User: The target is an MTH1187 family thiamine-binding protein from uncultured Bacteroides sp.

Target sequence: MSVIMEFAIFPIDKGEHVSQYVKKVVEMIDTLPCKSQLTPMGTIVECDTMDECLAVISKANAILEQDAERVYCTATFDNKPGKKDQMEHKIKAVRGE

Starting antibody Fv, numbered sequentially along each chain: VH: EVQLVESGGGLVQPGGSLRLSCAASGYTISDANMHWVRQAPGKGLEWIGGIFRILGETIFSPKFKGRFTISADTSKNTAYLQMNSLRAEDTAVYYCARDKSKPYFDYWGQGTLVTVSS VL: DIQMTQSPSSLSASVGDRVTITCRASSSDRLIAVHWYQQKPGKAPKLLIYSNDNLESGVPSRFSGSRSGTDFTLTISSLQPEDFATYYCQQARTPLTFGQGTKVEIK

The two are predicted to dock like this:
Amino acid sequence: MSVIMEFAIFPIDKGEHVSQYVKKVVEMIDTLPCKSQLTPMGTIVECDTMDECLAVISKANAILEQDAERVYCTATFDNKPGKKDQMEHKIKAVRGE
Amino acid sequence: EVQLVESGGGLVQPGGSLRLSCAASGYTISDANMHWVRQAPGKGLEWIGGIFRILGETIFSPKFKGRFTISADTSKNTAYLQMNSLRAEDTAVYYCARDKSKPYFDYWGQGTLVTVSS
Amino acid sequence: DIQMTQSPSSLSASVGDRVTITCRASSSDRLIAVHWYQQKPGKAPKLLIYSNDNLESGVPSRFSGSRSGTDFTLTISSLQPEDFATYYCQQARTPLTFGQGTKVEIK
């Protein structure tokens, strides 16, 4: 199973100088087993489950809350459950095709 | 080809100081994280700390905080481990190791032996 | 901070045996990355498995990694003469920590 998330999270009380805060979040994400990629619009993360993607957001928010009065976050998700491929493969095997 | 070569090991008395070097070739040291890992004779691996490329910050195992310092010199493509207030239990082979993104160590040096003895 | 408890500390096995080594994490966080290394006497460690179950390039397919709950497992499906070594797990959350090691010896 694969869930791809693109999210952006940053403090809104820091103006245009948010890059140091984003770097802290990127450094934390680098410690996780998930694949990740920084983009101009946010960060792409691929996890095994939706709950893992949500945990990434929660960890990122916790980092920023230490120094920020207000944190903004957006996220979009593409969830590709692996069960579809396994079911189709098993159906073909049972039918002898 | 990526290579890491440690140097600066040797015999030192308790309470003394020593600086280890890790010369990197085949890549630019600021493009990856650099870590120090030690192994006492007959014992397991122990992470000391690392310098992380994104913020340029150093992070240590709590055991070594305050006694050891990690730095890097980009112009020499070399990382350093400064060890102070050395004790007999600091006797070990010291490795430097590279990590590009996930903290796993894909390249290791050969190690340098530090012996702390009267 | 996350501690890794590795077991067994040593084992004896014959060529062809299936060998299983386990590291237990002190945290139930589902986003723990664990890596596995092989070390032969007098040599630096060599990476085998990264991020729980990914085989490093050039490492034989008889090596595999898995996770179940807080248990992370390295498996050698059919032990070869060159596999007699000490194995370590390492978790990737700072401060980084290693398991205590498992020495695999010839029986």
């Amino acid at each position: 199973m694969s869930v791809i998330m693109e999210f952006a999270i940053f403090p809104i009380d820091k103006g245009e100088h948010v890059s140091q805060y984003v770097k802290k979040v990127v450094e934390m994400i680098d410690t996780l087993p998930c694949k990740s990629q920084l983009t101009p619009m946010g960060t792409i993360v691929e996890c095994d489950t939706m709950d893992e993607c949500l945990a990434v957001i929660s960890k990122a928010n916790a980092i920023l809350e230490q120094d920020a009065e207000r944190v903004y976050c957006t996220a979009t998700f593409d969830n590709k459950p692996g069960k579809k491929d396994q079911m189709e493969h098993k159906i073909k095997a049972v039918r002898g095709e | 080809e990526v290579q890491l070569v440690e140097s600066g090991g040797g015999l030192v008395q308790p309470g003394g100081s020593l600086r280890l070097s890790c010369a990197a070739s085949g890549y630019t040291i600021s493009d990856a994280n650099m870590h120090w890992v030690r192994q006492a004779p007959g014992k397991g691996l122990e992470w000391i700390g690392g310098i992380f490329r994104i913020l340029g910050e150093t992070i240590f195992s709590p055991k070594f905080k305050g006694r050891f310092t990690i730095s890097a010199d980009t112009s020499k493509n070399t990382a350093y481990l400064q060890m102070n207030s050395l004790r007999a239990e600091d006797t070990a082979v010291y490795y430097c190791a590279r990590d590009k993104s996930k903290p796993y160590f894909d390249y290791w040096g050969q190690g340098t032996l530090v012996t702390v003895s009267s | 901070d996350i501690q890794m408890t590795q077991s067994p500390s040593s084992l004896s096995a014959s060529v062809g045996d299936r060998v299983t080594i386990t590291c237990r994490a002190s945290s139930s966080d589902r986003l723990i990355a664990v890596h596995w290394y092989q070390q032969k006497p007098g040599k630096a460690p060599k990476l085998l498995i990264y991020s729980n179950d990914n085989l490093e390039s050039g490492v034989p397919s008889r090596f595999s990694g898995s996770r179940s709950g807080t248990d992370f497992t390295l498996t050698i499906s059919s032990l070869q003469p060159e596999d007699f070594a000490t194995y370590y797990c390492q978790q990737a959350r700072t401060p980084l920590t290693f398991g205590q090691g498992t020495k695999v010896e010839i029986k």

Expert: Every structure and outcome here comes from computational prediction rather than laboratory measurement.

User: The first design makes L:R30→I and L:R93→L, where L: marks the light chain, H: the heavy, and unprefixed residues are the target's. L:R30 grazes D51 and E52, and L:R93 sits near the like-charged K59. Is the predicted effect on affinity positive, negative or null?

Expert: Positive, most likely, so this becomes the running best. The pose shifts, with L:I30 packing against D51, E52 and A55, and L:L93 against P33. Closer packing and relief of charge repulsion may both contribute.

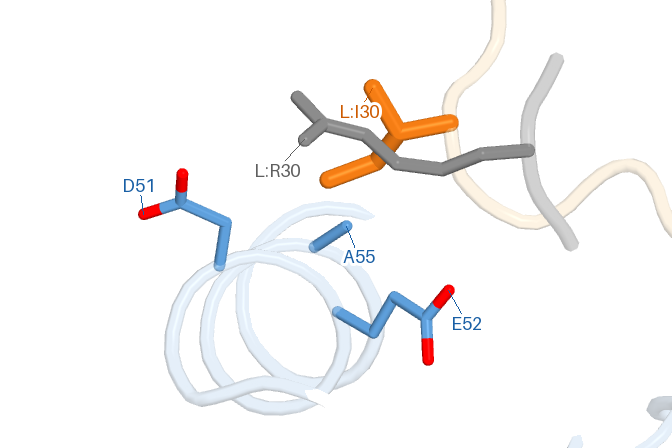
L:R30→I beside D51, E52 and A55, with the old side chain gray, the new one orange and target residues blue. Throughout, dashed lines are the polar contacts of just the one model drawn; the discussion ignores those that don't recur across predictions.

User: Next come H:I59→Y and L:I30→F. H:I59 brushes T31, while L:I30 rests on D51, E52 and A55. Is this variant predicted to bind more tightly than the running best?

Expert: No, far less tightly, and both changes are dropped. No reliable pose emerges. Either aromatic ring might be too bulky, but there are no contacts to confirm that.

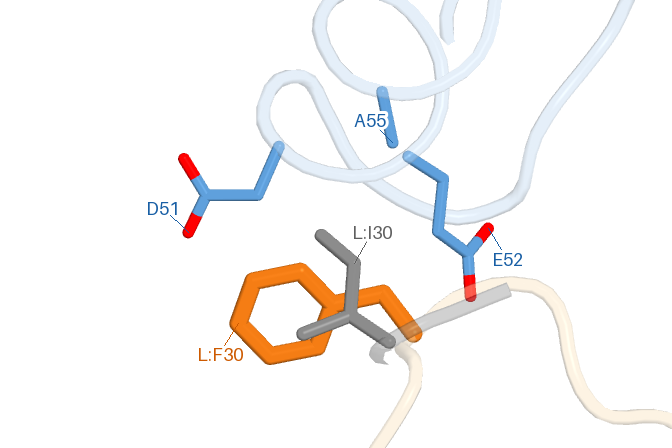
L:I30→F with the target's D51, E52 and A55.

User: Take H:A32→S, L:L93→S and L:T94→D. H:A32 has no stable contact, L:L93 lies against P33, and L:T94 packs and hydrogen-bonds with T31. Is this likely to harm binding?

Expert: Yes, likely harmful, so the running best stands. In a shifted pose, L:S93 only grazes T31, and neither H:S32 nor L:D94 engages the target. Losing the hold on T31 could matter, though no change is isolated.

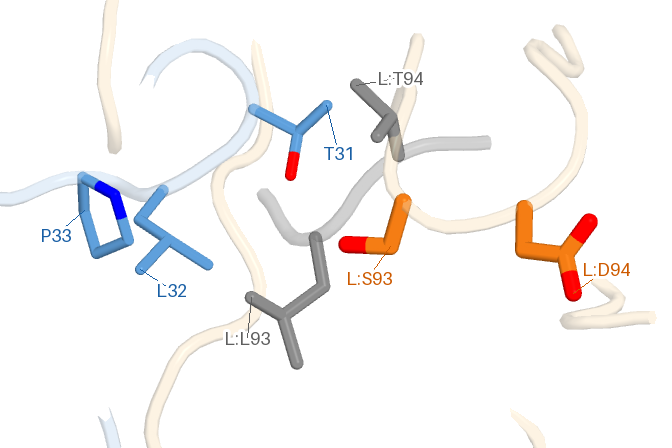
L:L93→S and L:T94→D near T31, L32 and P33.

User: H:I54 packs against D30 and hydrogen-bonds to it through its own backbone. Claim: the H:I54→L variant and the running best should bind about equally. True or false?

Expert: True, about equally in the prediction, and isoleucine stays. Leucine keeps the D30 contacts and reaches V26 and S36, while H:F52 loses its packing on T31. The gains and losses may cancel.

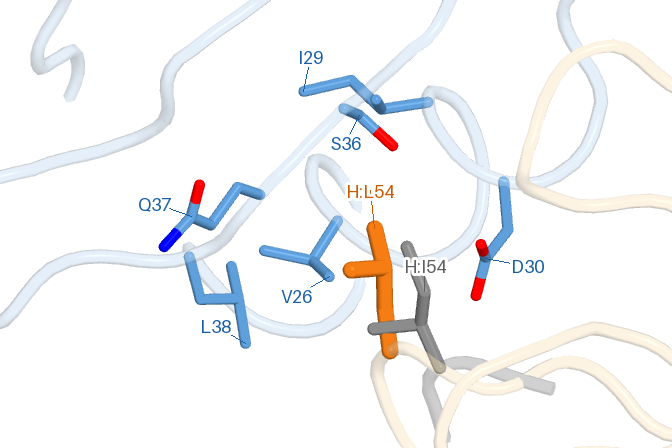
H:I54→L among V26, D30, S36 and L38.

User: Rate H:I54→Y, H:E57→K and L:T94→D for predicted affinity. H:I54 holds D30, H:E57 lies against E27, and L:T94 hydrogen-bonds to T31.

Expert: Negative, most likely, so none is kept. H:Y54 touches D30 and bonds to the L38 backbone, and H:K57 forms a salt bridge with E27. However, the earlier hydrogen bonds to D30 and T31 disappear, which may outweigh those gains.

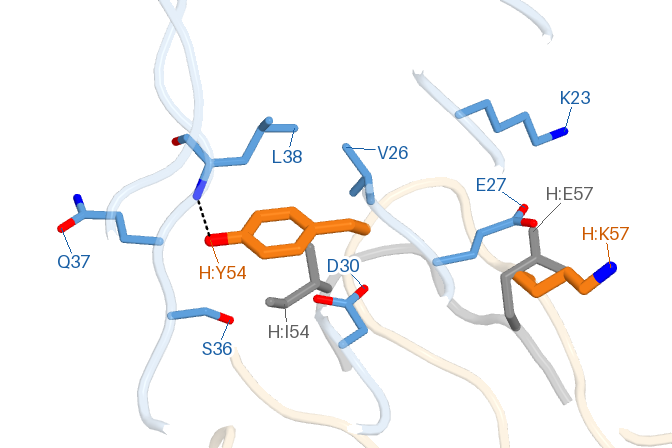
H:I54→Y and H:E57→K near E27, D30 and L38.

User: L:L31 nestles among L32, E52, A55, V56 and K59. Is the L:L31→R variant expected to bind more tightly than the running best?

Expert: No, far less tightly, and leucine stays. The variant has no dependable pose. Arginine probably fits poorly because it brings a long, charged side chain into a largely hydrophobic patch beside the positive K59.

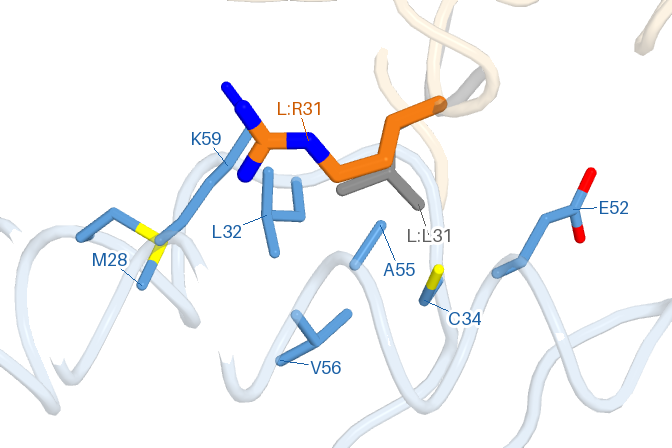
L:L31→R laid onto the earlier design's pose, near L32, E52, A55, V56 and K59.

User: Consider H:I54→H, H:S101→Y and L:I30→Y. H:I54 holds D30, H:S101 skims L32 and C34, and L:I30 covers D51, E52 and A55. Are these likely to be harmful?

Expert: Yes, likely harmful to binding, and they are set aside. H:H54 packs against V26, D30, S36 and L38 but lacks the backbone bond to D30, and H:Y101 meets K35. L:Y30 misses A55 and L:L31 loses V56, so poorer packing on that helix is one possible cause.

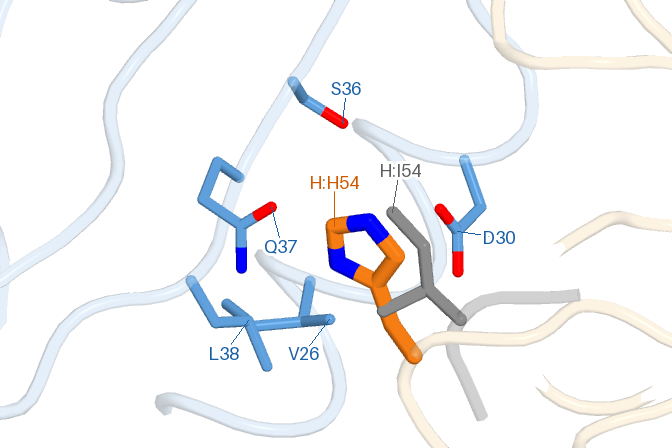
H:I54→H with V26, D30, S36 and L38.

User: Now H:I54→L, H:T58→I and H:P103→R. H:I54 holds D30, H:T58 has no lasting contact, and H:P103 rests on P33. Claim: predicted binding about equals that of the running best. True or false?

Expert: False; the variant is predicted to bind far better and becomes the running best. The pose shifts, and H:R103 forms salt bridges with E27 and D30, bonds to the E27 backbone and packs against T31. H:L54 moves onto K23, V26 and E27, while H:I58 stays clear of the target. Arginine's fit to the acidic pair is a plausible driver, since the leucine alone was neutral, but it is not isolated.

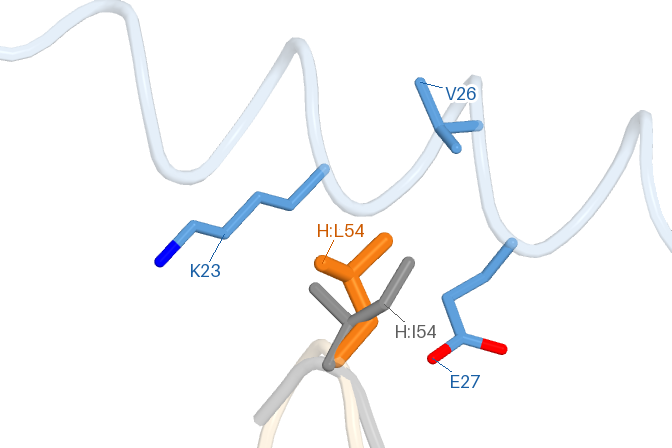
H:I54→L beside K23, V26 and E27, with the old binder laid onto the new pose.

User: L:D29 forms a salt bridge with K59. How does L:D29→S rate for predicted affinity?

Expert: Strongly negative, most likely, so aspartate stays. Serine makes no steady contact, and across the interface H:L54 loses its K23 packing and its bond to E27. The charge pair appears to help anchor the whole arrangement.

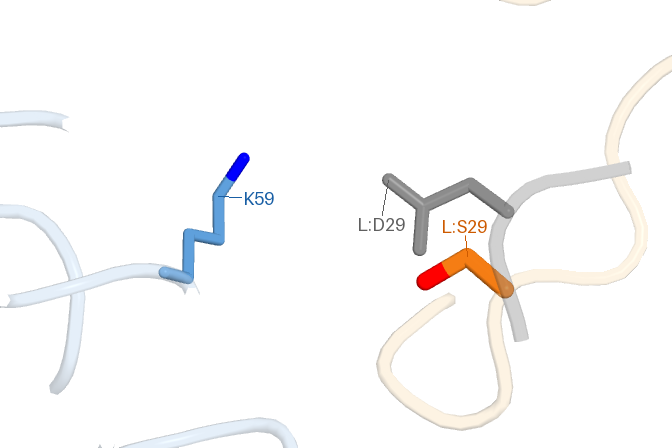
L:D29→S with the target's K59.

User: H:L55 lies along K23, K24 and E27, and L:A33 touches P33. With H:L55→D and L:A33→V, is binding predicted to be tighter than in the running best?

Expert: No, much weaker, and neither is kept. The prediction settles on no trustworthy pose. Aspartate might give up hydrophobic packing and repel E27, or valine might crowd P33.

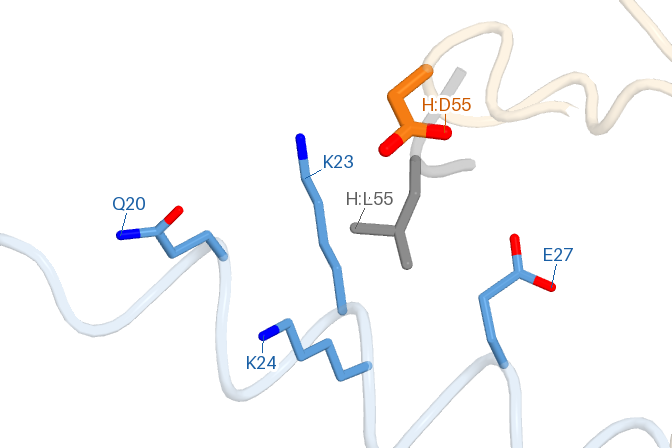
H:L55→D laid onto the earlier design's pose, near Q20, K23, K24 and E27.

User: What about H:L54→Y with L:S51→D? H:L54 packs against K23, V26 and E27, with a backbone bond to E27, and L:S51 touches P33. Is harm to binding likely?

Expert: Yes, likely very harmful, so the running best holds. The pose shifts, H:Y54 merely brushes V26, L:D51 loses P33, and H:L55 leaves K24 and E27. The ring may fit the helix badly, or the new charge may be unwelcome beside proline.

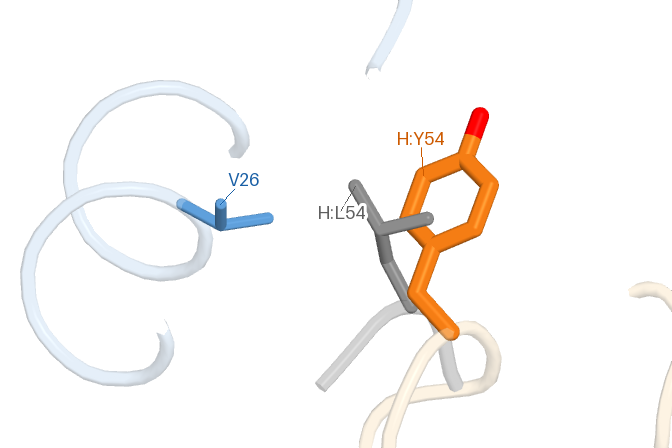
H:L54→Y near V26, with the old binder laid onto the new pose.

User: L:S51 sits against P33. Claim: the L:S51→T variant and the running best should bind about equally. True or false?

Expert: False; the variant is predicted to bind worse, and serine stays. Threonine still touches P33, but H:K102 loses hydrogen bonds to I29 and D30. The extra methyl may nudge the interface, though the local contacts offer no explanation.

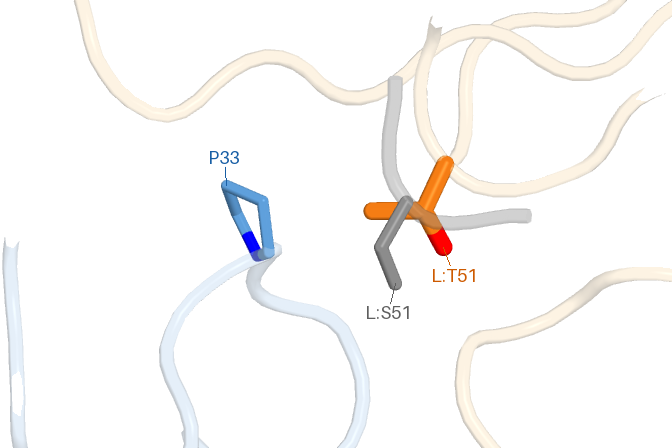
L:S51→T beside the target's P33.

User: L:L93 now only grazes T31 and L32. Rate L:L93→S by itself for predicted affinity.

Expert: Positive, most likely, making this the running best. Serine has no stable contact, but L:A33 gains packing on L32 and L:A92 on T31. In this pose, a smaller residue may let its neighbors settle closer. The earlier design containing this serine had a different pose and two other changes.

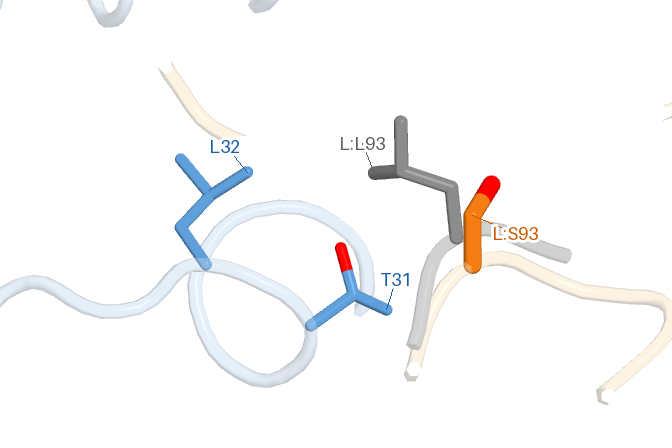
L:L93→S near T31 and L32.

User: Next are H:K102→I, H:R103→K and L:N52→V. H:K102 hydrogen-bonds to the backbone of I29, L32 and C34, H:R103 pairs with E27 and D30, and L:N52 brushes P33. Is tighter binding predicted?

Expert: No, far weaker binding, and all are dropped. In a shifted pose, H:I102 packs against P33, C34 and K35 without those bonds. H:K103 bonds to the backbone of D30 and L32 but forms no salt bridge, and L:V52 makes no contact. Disrupting the heavy chain's polar network is the likeliest explanation.

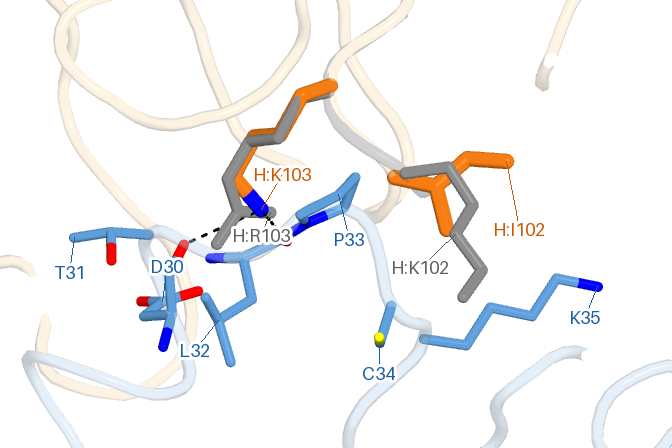
H:K102→I and H:R103→K along D30 to K35, with the old binder laid onto the new pose.

User: Take H:L54→Y, L:I30→P and L:I32→L. H:L54 covers K23, V26 and E27, L:I30 covers D51, E52 and A55, and L:I32 skims P33. Are they likely to harm binding?

Expert: Yes, likely very harmful, so none is carried forward. H:Y54 keeps V26 and E27 but loses K23, L:P30 only grazes E52, and L:L32 still skims P33. Packing thins on both helices, which may account for the drop.

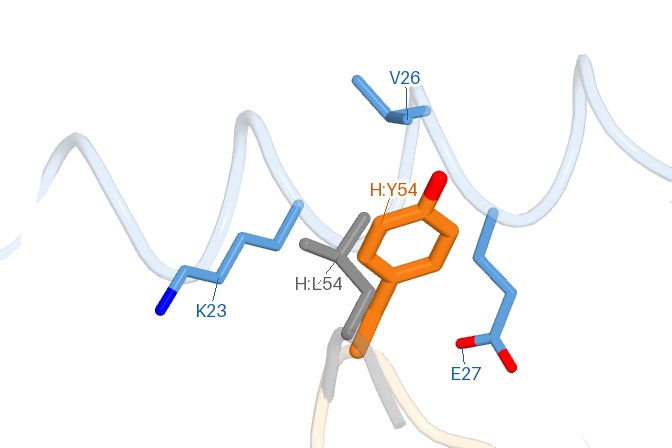
H:L54→Y with K23, V26 and E27.

User: Consider L:L31→D, L:I32→W and L:A33→K. L:L31 sits among L32, P33, E52, A55, V56 and K59, L:I32 brushes P33, and L:A33 touches L32 and P33. Claim: predicted binding is about unchanged. True or false?

Expert: False; the variant is predicted to bind far worse and is discarded. It adopts a different pose, with L:D31 against K35, L:K33 grazing S36 and L:W32 out of contact. The hydrophobic patch probably accommodates the new charges poorly.

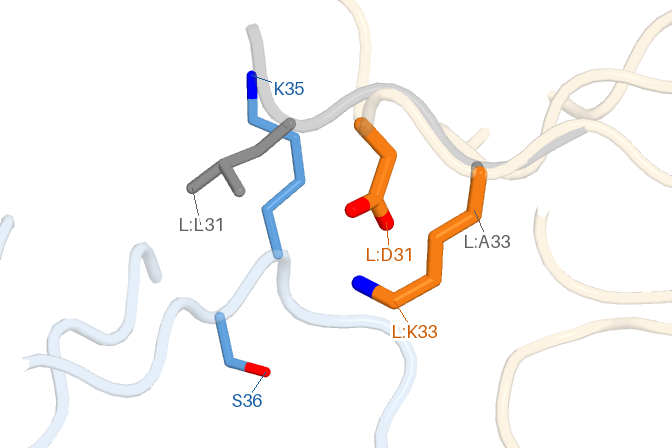
L:L31→D and L:A33→K near K35 and S36, with the old binder laid onto the new pose.

User: L:D53 forms a salt bridge with K84. Is L:D53→S positive, negative or null for predicted affinity?

Expert: Null, most likely, and the running best is unchanged. Serine loses the bridge, and nothing replaces it. K84 lies in a loop, where an exposed, mobile charge pair may be worth little.

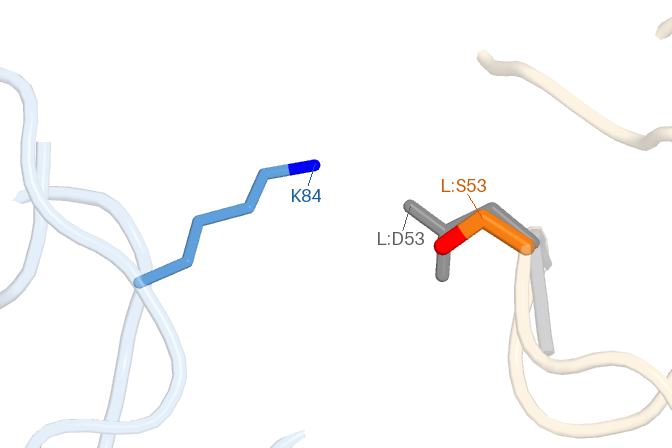
L:D53→S with the target's K84.

User: Now H:R103→V, L:I30→V and L:S51→T. H:R103 engages E27, D30 and T31, L:I30 covers D51, E52 and A55, and L:S51 touches P33. Is this variant expected to bind more tightly than the running best?

Expert: No, far less tightly, so these are dropped. H:V103 keeps only T31, L:V30 only E52, and L:T51 stays on P33. The lost salt bridges and packing probably add to the penalty that the threonine showed alone.

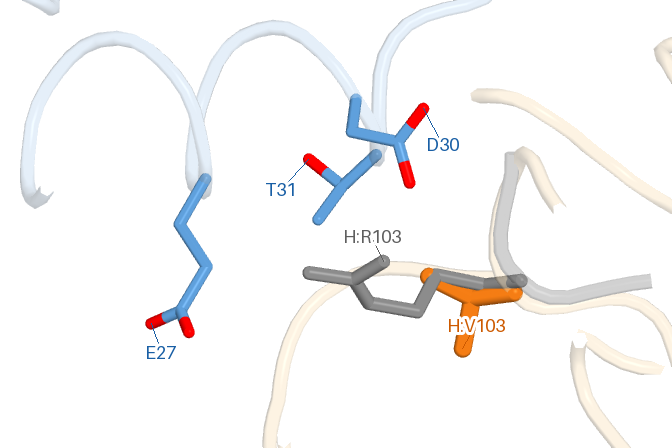
H:R103→V near E27, D30 and T31.

User: Which design is best overall, and what does this target want from a binder?

Expert: The best carries H:I54→L, H:T58→I, H:P103→R, L:R30→I and L:R93→S. It is predicted to bind far better than the starting antibody, with a confidently modelled interface.

Its sequence: VH: EVQLVESGGGLVQPGGSLRLSCAASGYTISDANMHWVRQAPGKGLEWIGGIFRLLGEIIFSPKFKGRFTISADTSKNTAYLQMNSLRAEDTAVYYCARDKSKRYFDYWGQGTLVTVSS VL: DIQMTQSPSSLSASVGDRVTITCRASSSDILIAVHWYQQKPGKAPKLLIYSNDNLESGVPSRFSGSRSGTDFTLTISSLQPEDFATYYCQQASTPLTFGQGTKVEIK

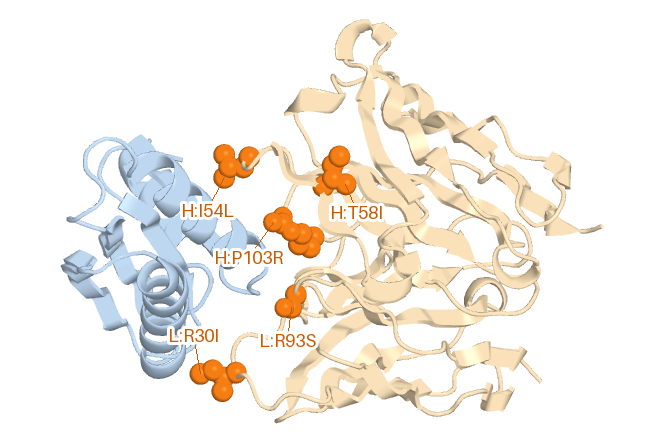
The whole final complex, with the target pale blue, the binder pale orange and side chains that differ from the start as orange spheres.

On the light chain, the predictions favor an acidic L:D29 facing K59 and a hydrophobic L:L31 in the patch around L32, A55 and V56. Single changes support both. They also favor small residues at L:S51, beside P33, and, in the final pose, at L:S93. The bridge from L:D53 to K84 appears dispensable.

Combined changes give less certain support to the rest: H:R103 pairing with E27 and D30, H:K102 donating hydrogen bonds to the backbone of I29, L32 and C34, and aliphatic side chains at H:L54, H:L55 and L:I30 lying along the target's helices.

The predictions disfavor charge at L:L31, serine in place of L:D29, and even an extra methyl at L:S51. Aromatic rings replacing H:L54 or L:I30, and replacements for H:R103, also look best avoided, although they appear only alongside other changes.